# Substitutions in a minibinder against a Microvirga DUF6894 protein

The target was a DUF6894 domain-containing protein from Microvirga.

Target sequence: MARYYFDIHDGAQSVRDDDGAEFDSLDAAVQAATRSAAEIGTIRLGRGDTRDVVIEVRDERSQRVCTVKASMDREREEYYRLSVVG

Starting binder sequence: QPPNFTLQEVKAEIRKIVKTLSAYLKKNGGDLKEAIDKIFASAKLDFPKYADDLDKLKVELEAKYLNQ

Predicted starting complex, target first:
Amino acid sequence: MARYYFDIHDGAQSVRDDDGAEFDSLDAAVQAATRSAAEIGTIRLGRGDTRDVVIEVRDERSQRVCTVKASMDREREEYYRLSVVG
Amino acid sequence: QPPNFTLQEVKAEIRKIVKTLSAYLKKNGGDLKEAIDKIFASAKLDFPKYADDLDKLKVELEAKYLNQ
Repeated sequence: MARYYFDIHDGAQSVRDDDGAEFDSLDAAVQAATRSAAEIGTIRLGRGDTRDVVIEVRDERSQRVCTVKASMDREREEYYRLSVVG
Repeated sequence: QPPNFTLQEVKAEIRKIVKTLSAYLKKNGGDLKEAIDKIFASAKLDFPKYADDLDKLKVELEAKYLNQ
């Protein structure tokens, strides 16, 4: 089990995660971050806001181990783009 | 096709998603109750064998994040 932190950037504001949560693996943390970004993106799209939602996943050493982006396309609704920064 | 997660893994994922959404919506506005409803509806479709445990978790998280 390792602790991971999700920092959210929605183009207008940032929300820093000071608490984190324990996951069995990085893959489990990335899945939770991906779903979180998608849910936030869906809420924002319902308000007509198509700006990207980014969650940066940090480990206990404050290293960015994954960046998840939910992006919306007007012609085809698609939210997410996974990239790993490390 | 749903992953083959244990109940504990499913609960940990949901707890973090709800916590993350709560922190975001507190700052940016939005209906956290509606988001929780959608998350649990989807989870019960993905993991029907855990439906009773997920109902219990939903009550717990609603109490934690929808009450002051």

Every structure and binding outcome described here was predicted by computation, and none was measured.

## The binder's first two helices

The first mutant combined I17Q and K27L, and in silico its affinity declined relative to the starting design. The binder's Ile17 had rested against target Ala32 and Arg35, while its Lys27 lay along target Gln13 and hydrogen-bonded to the backbone of Ser14. The mutant could not be placed reliably. A long polar side chain may have suited position 17 poorly, but neither substitution was tested alone.

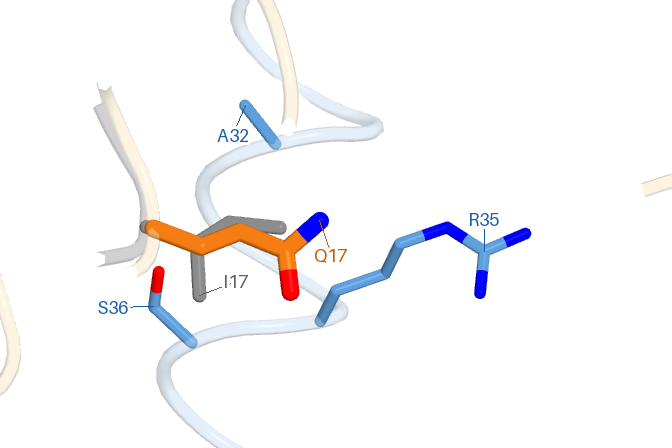
I17Q, with the old side chain in gray, the new one in orange, and target Ala32, Arg35 and Ser36 in blue. Each close-up shows one of several predicted models, with close polar atoms joined by dashes; only those that persist from model to model count as bonds in the text.

For T20I, the model expected binding to fall steeply. The binder's Thr20, on helix 1, had fitted against Ile8 on a target strand and Ser36 on a target helix. With isoleucine, no trustworthy pose emerged. I inferred that this spot had little room to spare, or that it preferred a hydroxyl beside the serine.

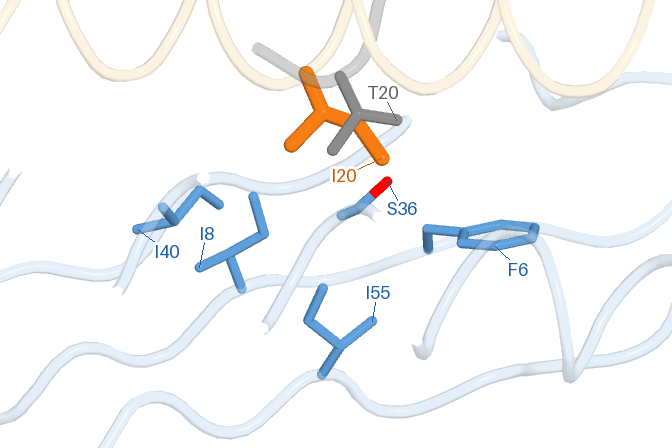
T20I, shown with target Phe6, Ile8, Ser36, Ile40 and Ile55.

K38R was predicted to give a tighter binder. Lys38, on binder helix 2, had made no lasting contact, whereas arginine formed a salt bridge with target Glu39 and a backbone hydrogen bond with target Arg35. The charge was unchanged, so the benefit probably came from the reach and broad hydrogen-bonding edge of the guanidinium group. This mutant became the parent, the design on which further substitutions were made.

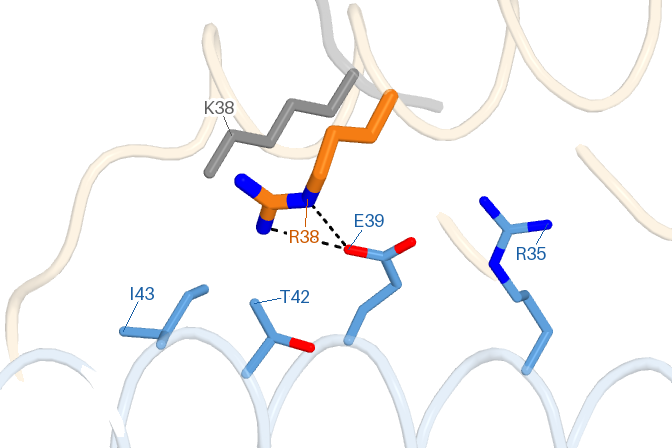
K38R, shown with target Arg35, Glu39, Thr42 and Ile43.

## The far half of helix 1 and its surroundings

With K19Y and N28Q, computed affinity showed no real departure from the parent, which was retained. At binder position 19, tyrosine exchanged a salt bridge to target Asp19 for a hydrogen bond. Binder Gln28 reached target Asp10 and Gln13 in place of asparagine's backbone bond to Arg47, and binder Arg38 lost its backbone bond. The gains and losses apparently cancelled.

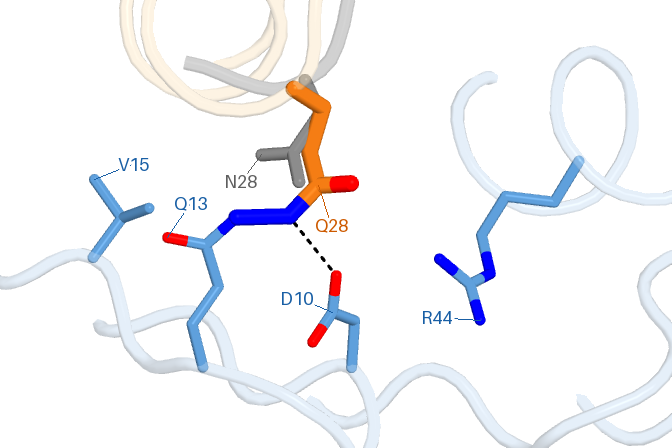
N28Q, shown with target Asp10, Gln13, Val15 and Arg44.

The mutant carrying P2Q and K27V was on par with the parent in silico and was not kept. Binder Pro2 had only grazed target Gln31, and glutamine found no regular partner. Binder Val27 settled against target Val15, which lysine had merely brushed. The hydrogen bond from binder Ser42 to target Arg35 disappeared at no evident net cost.

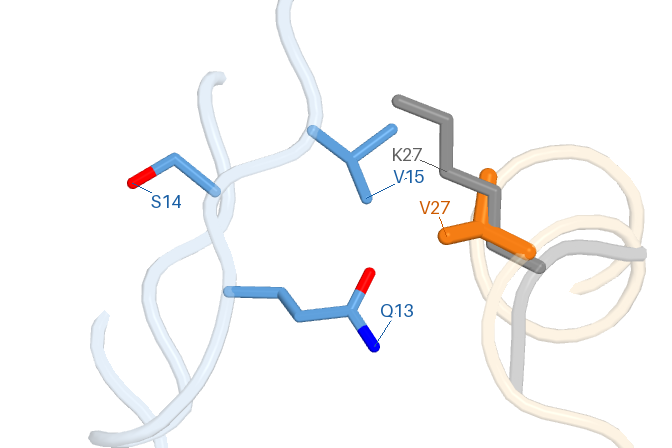
K27V, shown with target Gln13, Ser14 and Val15.

For A23I with Y24M, the model expected binding to fall. Binder Tyr24 had lain against target Ile8 and Ile40 while hydrogen-bonding to Asp10 and Arg44. Methionine made neither bond and, in a shifted pose, met target Phe6, Ala33, Ser36, Ile40 and Ile55. Binder Ile23 reached target Asp17 and Ala21, as alanine had not, but binder Glu13 let go of target Gln31. The new packing seemingly did not repay what the shift cost.

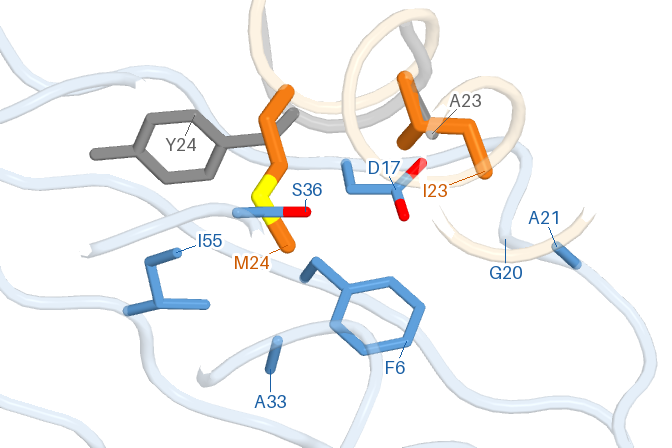
Y24M and A23I, with the old binder laid onto the new pose, among target Phe6, Asp17, Ala21, Ala33, Ser36 and Ile55.

T20L was predicted to give a far looser binder than the parent. Threonine's fit against target Ile8 and Ser36 again gave way to a complex that could not be modelled with confidence. Leucine and isoleucine branch differently yet fared alike, which pointed to their shared bulk or missing hydroxyl.

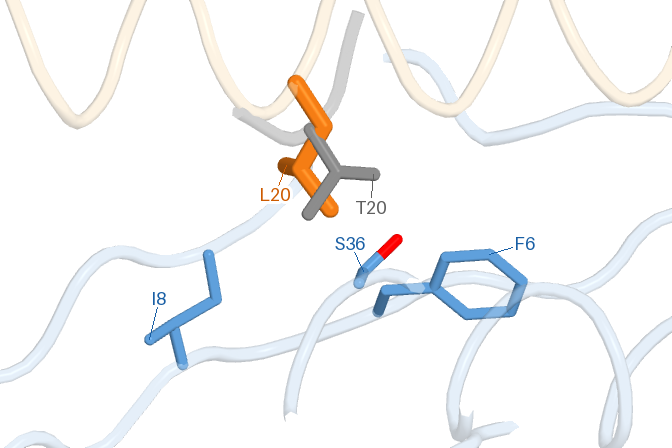
T20L, shown with target Phe6, Ile8 and Ser36.

N28S with A35S brought a large improvement in computed affinity, and both were carried forward. On binder helix 2, Ala35 had hardly reached target Glu39, whereas serine sat against it and made a hydrogen bond. Binder Ser28 gave up the backbone bond to target Arg47 and only skimmed the surface. Elsewhere, binder Glu13 and Asp46 gained salt bridges to target Arg35, although binder Thr20, Arg38 and Ile39 lost some contact. The new hydroxyl was an attractive explanation, but the credit belonged to the pair.

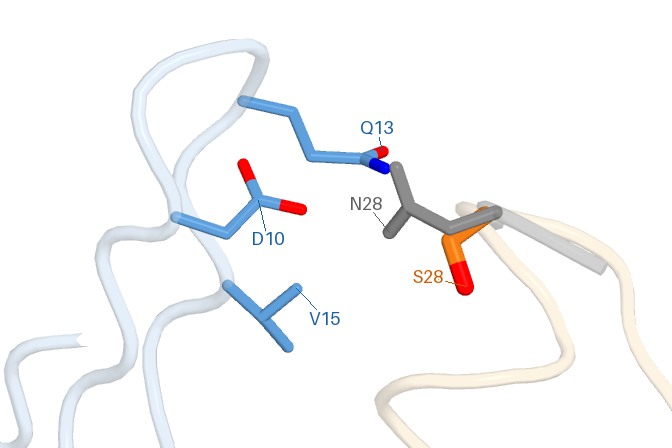
N28S, shown with target Asp10, Gln13 and Val15.

## Around Gln31 and Arg35 of the target

The E13D mutant's affinity declined in silico relative to this new parent. Binder Glu13 had hydrogen-bonded to target Gln31, leaned on Gln31 and Ala32, and paired with Arg35. Aspartate, a methylene shorter, kept only the salt bridge. This position on helix 1 therefore seemed to need more than a negative charge.

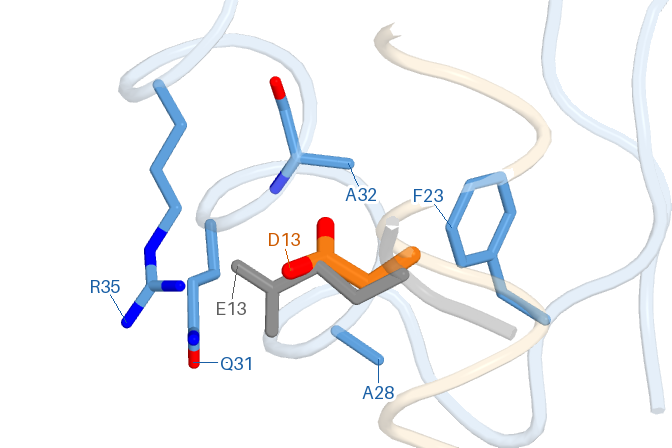
E13D, shown with target Phe23, Ala28, Gln31, Ala32 and Arg35.

For E13D together with K27I, the model again expected binding to fall. Binder Asp13 now touched target Ala32 as well as Arg35 but still missed Gln31. Binder Ile27 covered target Gln13 and Val15 without lysine's bond to the Ser14 backbone, and binder Asp46 lost its salt bridge. The shorter acid was probably enough to account for the decline.

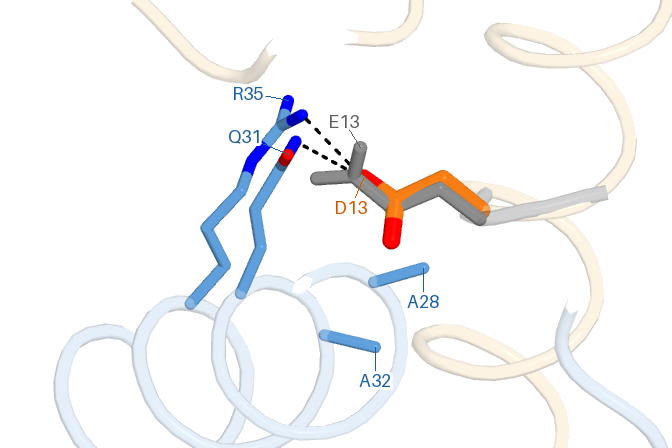
E13D, shown with target Ala28, Gln31, Ala32 and Arg35.

F47Y was predicted to tighten binding, and this mutant became the parent. Neither phenylalanine nor tyrosine at this binder loop position made sustained contact with the target. Near the binder's N terminus, Pro3 came to rest on target Gln31 and Phe5 on target Ala28. The effect may have been indirect, since no contact of the tyrosine explained it.

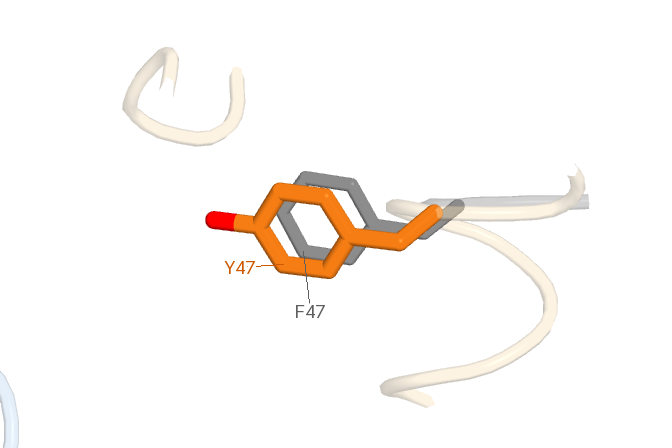
F47Y, with no target residue close enough to be drawn.

## The central face and the target's Glu39

L21H brought a large decline in computed affinity. Leu21, on binder helix 1, had nestled against target Glu39 and Ile40. Histidine kept those neighbours and added hydrogen bonds to target Ser36, but binder Ser35 lost its hold on Glu39. Taking a polar ring out of water, and disturbing helix 2 in the process, plausibly cost more than the new bonds returned.

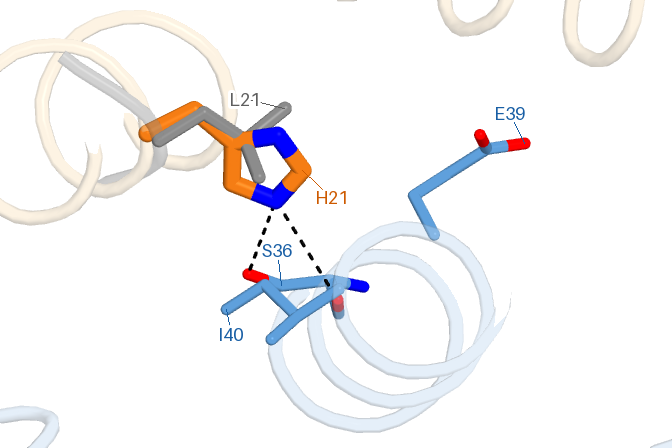
L21H, shown with target Ser36, Glu39 and Ile40.

With K16W and R38K, affinity in silico dropped far below the parent's. Binder Lys16 had stretched across target Phe6, Ala21 and Phe23 and formed a salt bridge with Asp17. Tryptophan kept the aromatic neighbours and reached target Ala32 but could not make the bridge. Binder Lys38 still paired with target Glu39, although binder Ser35 disengaged. Lysine had already ranked below arginine at position 38, so tryptophan could not take all the blame.

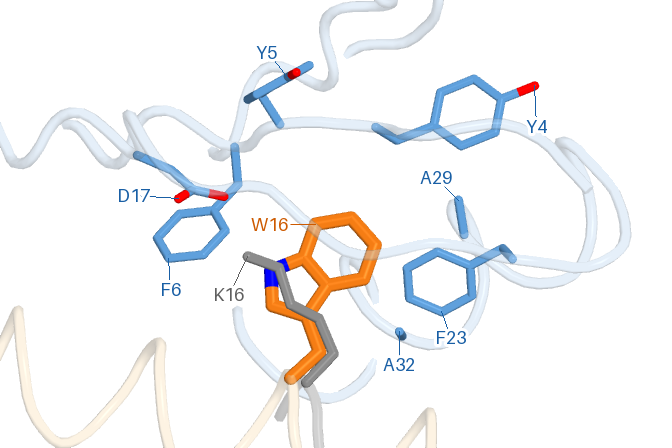
K16W, shown with target residues including Phe6, Asp17, Phe23 and Ala32.

For S35A with R38E, the model expected binding to fall. Alanine removed the hydrogen bond to target Glu39, and glutamate replaced the salt bridge to that residue with a like charge, which presumably repelled it. The binder's salt bridges to target Arg35 also went. Renewed packing by binder Thr20 and Ile39 did not make up the difference.

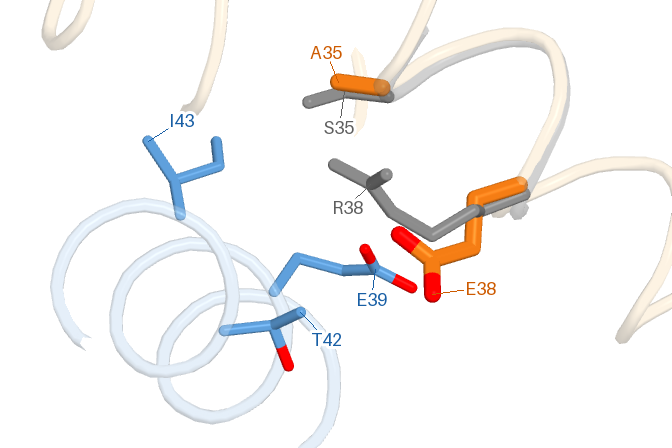
R38E and S35A, shown with target Glu39, Thr42 and Ile43.

## Helix 2 and the preceding loop

The mutant with G29Y and D46K was predicted to bind much like the parent and was set aside. Binder Gly29 had made a backbone hydrogen bond to target Arg47, and binder Asp46 a salt bridge to target Arg35. Neither replacement found a stable partner, and binder Glu13 lost its bridge too. Either these polar links were worth little, or extra packing by binder Thr20 and Tyr24 compensated.

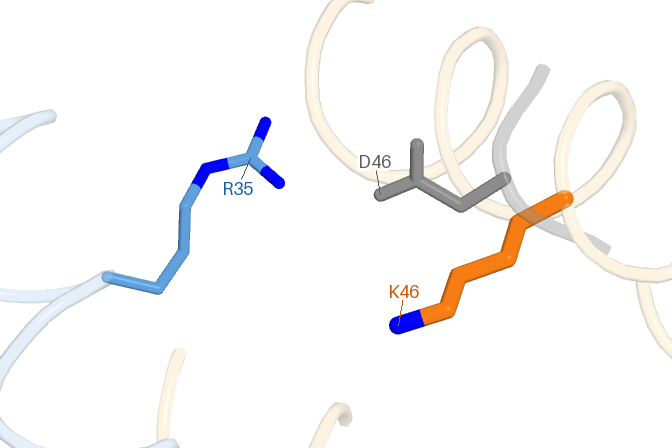
D46K, shown with target Arg35.

R38Y alone produced a large decline in computed affinity. Tyrosine scarcely reached target Glu39, with which arginine had formed a salt bridge, and binder Glu13 and Asp46 parted from target Arg35. The previous mutant had lost those same Arg35 bridges without a net penalty, so the missing charge pair at Glu39 was the likelier cause. The contacts did not explain why this fell further than the mutant containing R38E.

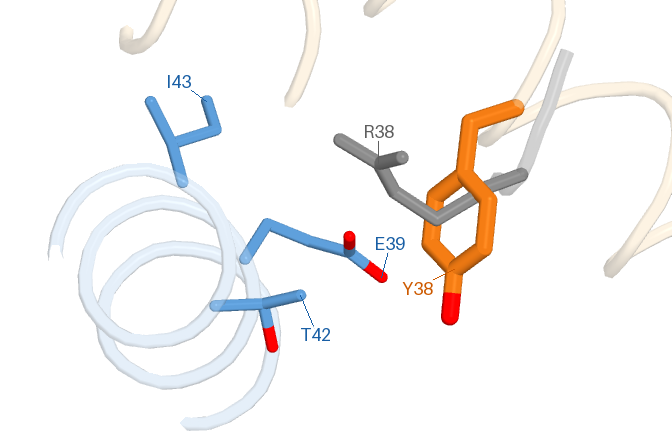
R38Y, shown with target Glu39, Thr42 and Ile43.

## The N-terminal loop and the body of helix 1

With Q8K and I17T, affinity in silico improved over the parent, and both substitutions were kept. Binder Gln8 had lacked a regular partner, whereas lysine paired with target Asp24. Binder Ile17 had simply leaned on target Ala32 and Arg35, while threonine hydrogen-bonded to the Ala32 backbone and fitted against Arg35 and Ser36. Binder Ile14, Lys16 and Thr20 gained packing, although Tyr24 lost its bond to target Arg44. The smaller residue may have let the helices sit closer, but its share was not isolated.

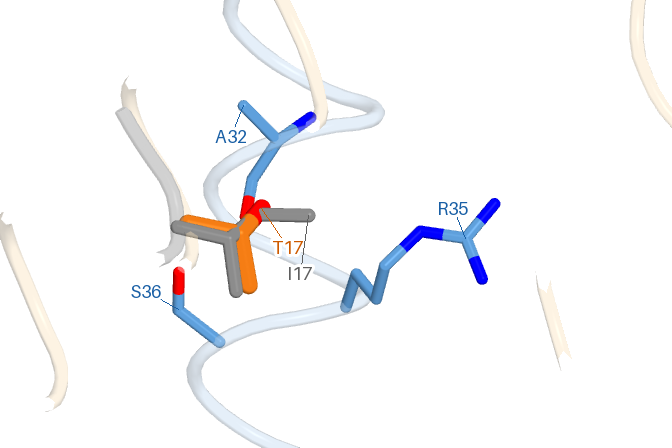
I17T, shown with target Ala32, Arg35 and Ser36.

For F5L with A43L, the model expected binding to hold, and the parent stayed. Binder Leu5 gave up phenylalanine's contacts with target Ala28 and Gln31, while binder position 43 only brushed target Arg35 with either side chain. Binder Lys8 lost its salt bridge and Tyr24 regained its bond to target Arg44. The N-terminal contacts thus looked replaceable.

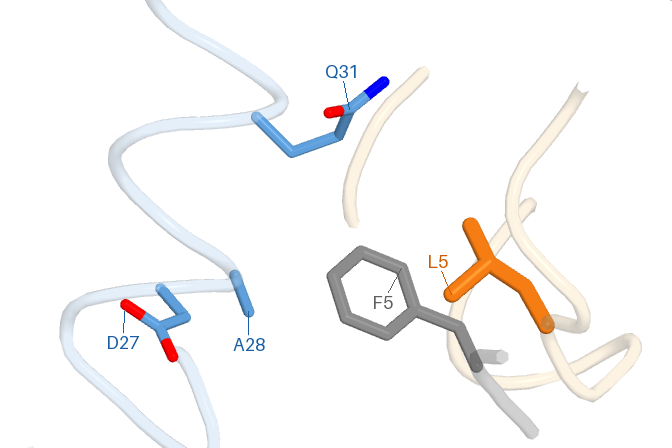
F5L, shown with target Asp27, Ala28 and Gln31.

K16M with D53E was predicted to leave binding level with the parent, and neither was adopted. Binder Met16 preserved lysine's packing against target Phe6, Ala21, Phe23 and Ala32 but lacked the bridge to Asp17. The binder's Lys19 took over that bridge, leaving target Asp19. Position 53, on binder helix 3, stayed out of the interface. Much of lysine's value at position 16 seemed to lie in its flexible hydrocarbon stem.

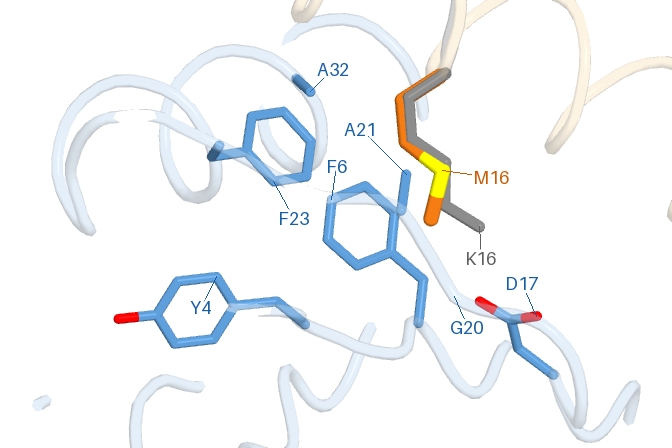
K16M, shown with target residues including Phe6, Asp17, Ala21, Phe23 and Ala32.

## The interface as a whole

The best design carried Q8K, I17T, N28S, A35S, K38R and F47Y. Its predicted binding ranked far above that of the starting design, and its interface was modelled with confidence.

Final binder sequence: QPPNFTLKEVKAEIRKTVKTLSAYLKKSGGDLKESIDRIFASAKLDYPKYADDLDKLKVELEAKYLNQ

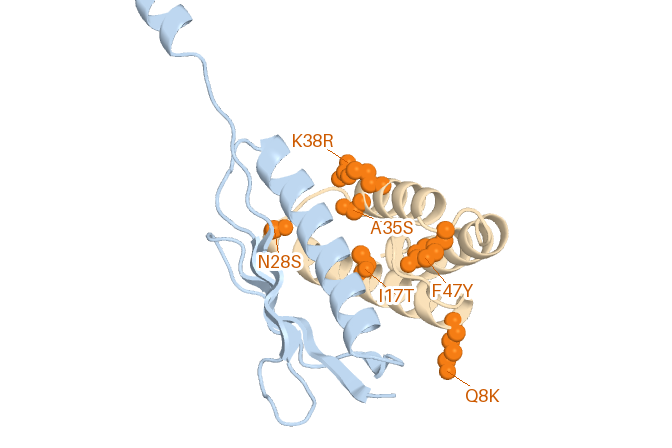
The whole final complex, with the target in pale blue, the binder in pale orange, and side chains that differ from the start as orange spheres.

The predictions favored a binder whose first helix lay along the target's helix and neighbouring strands. On that binder helix, they preferred a glutamate at 13, long enough to reach target Gln31, and a slender lysine or methionine at 16 over target Phe6 and Phe23. They favored small threonines at 20 and, in company with Lys8, at 17. Binder Leu21 supplied a nonpolar surface against target Ile40, and binder Tyr24 combined ring packing with a hydrogen bond to target Asp10. On helix 2, the preferred arrangement centred on target Glu39, with a salt bridge from binder Arg38 and a hydrogen bond from binder Ser35, which arrived together with Ser28.

Binder positions 2, 5, 19, 27, 29, 43, 46 and 53 each tolerated at least one paired substitution. The predictions argued against larger aliphatic residues at 20, histidine at 21, a shortened acid at 13 and giving up arginine at 38. Less certainly, because each came with another substitution, they disfavored tryptophan at 16, glutamine at 17 and methionine at 24.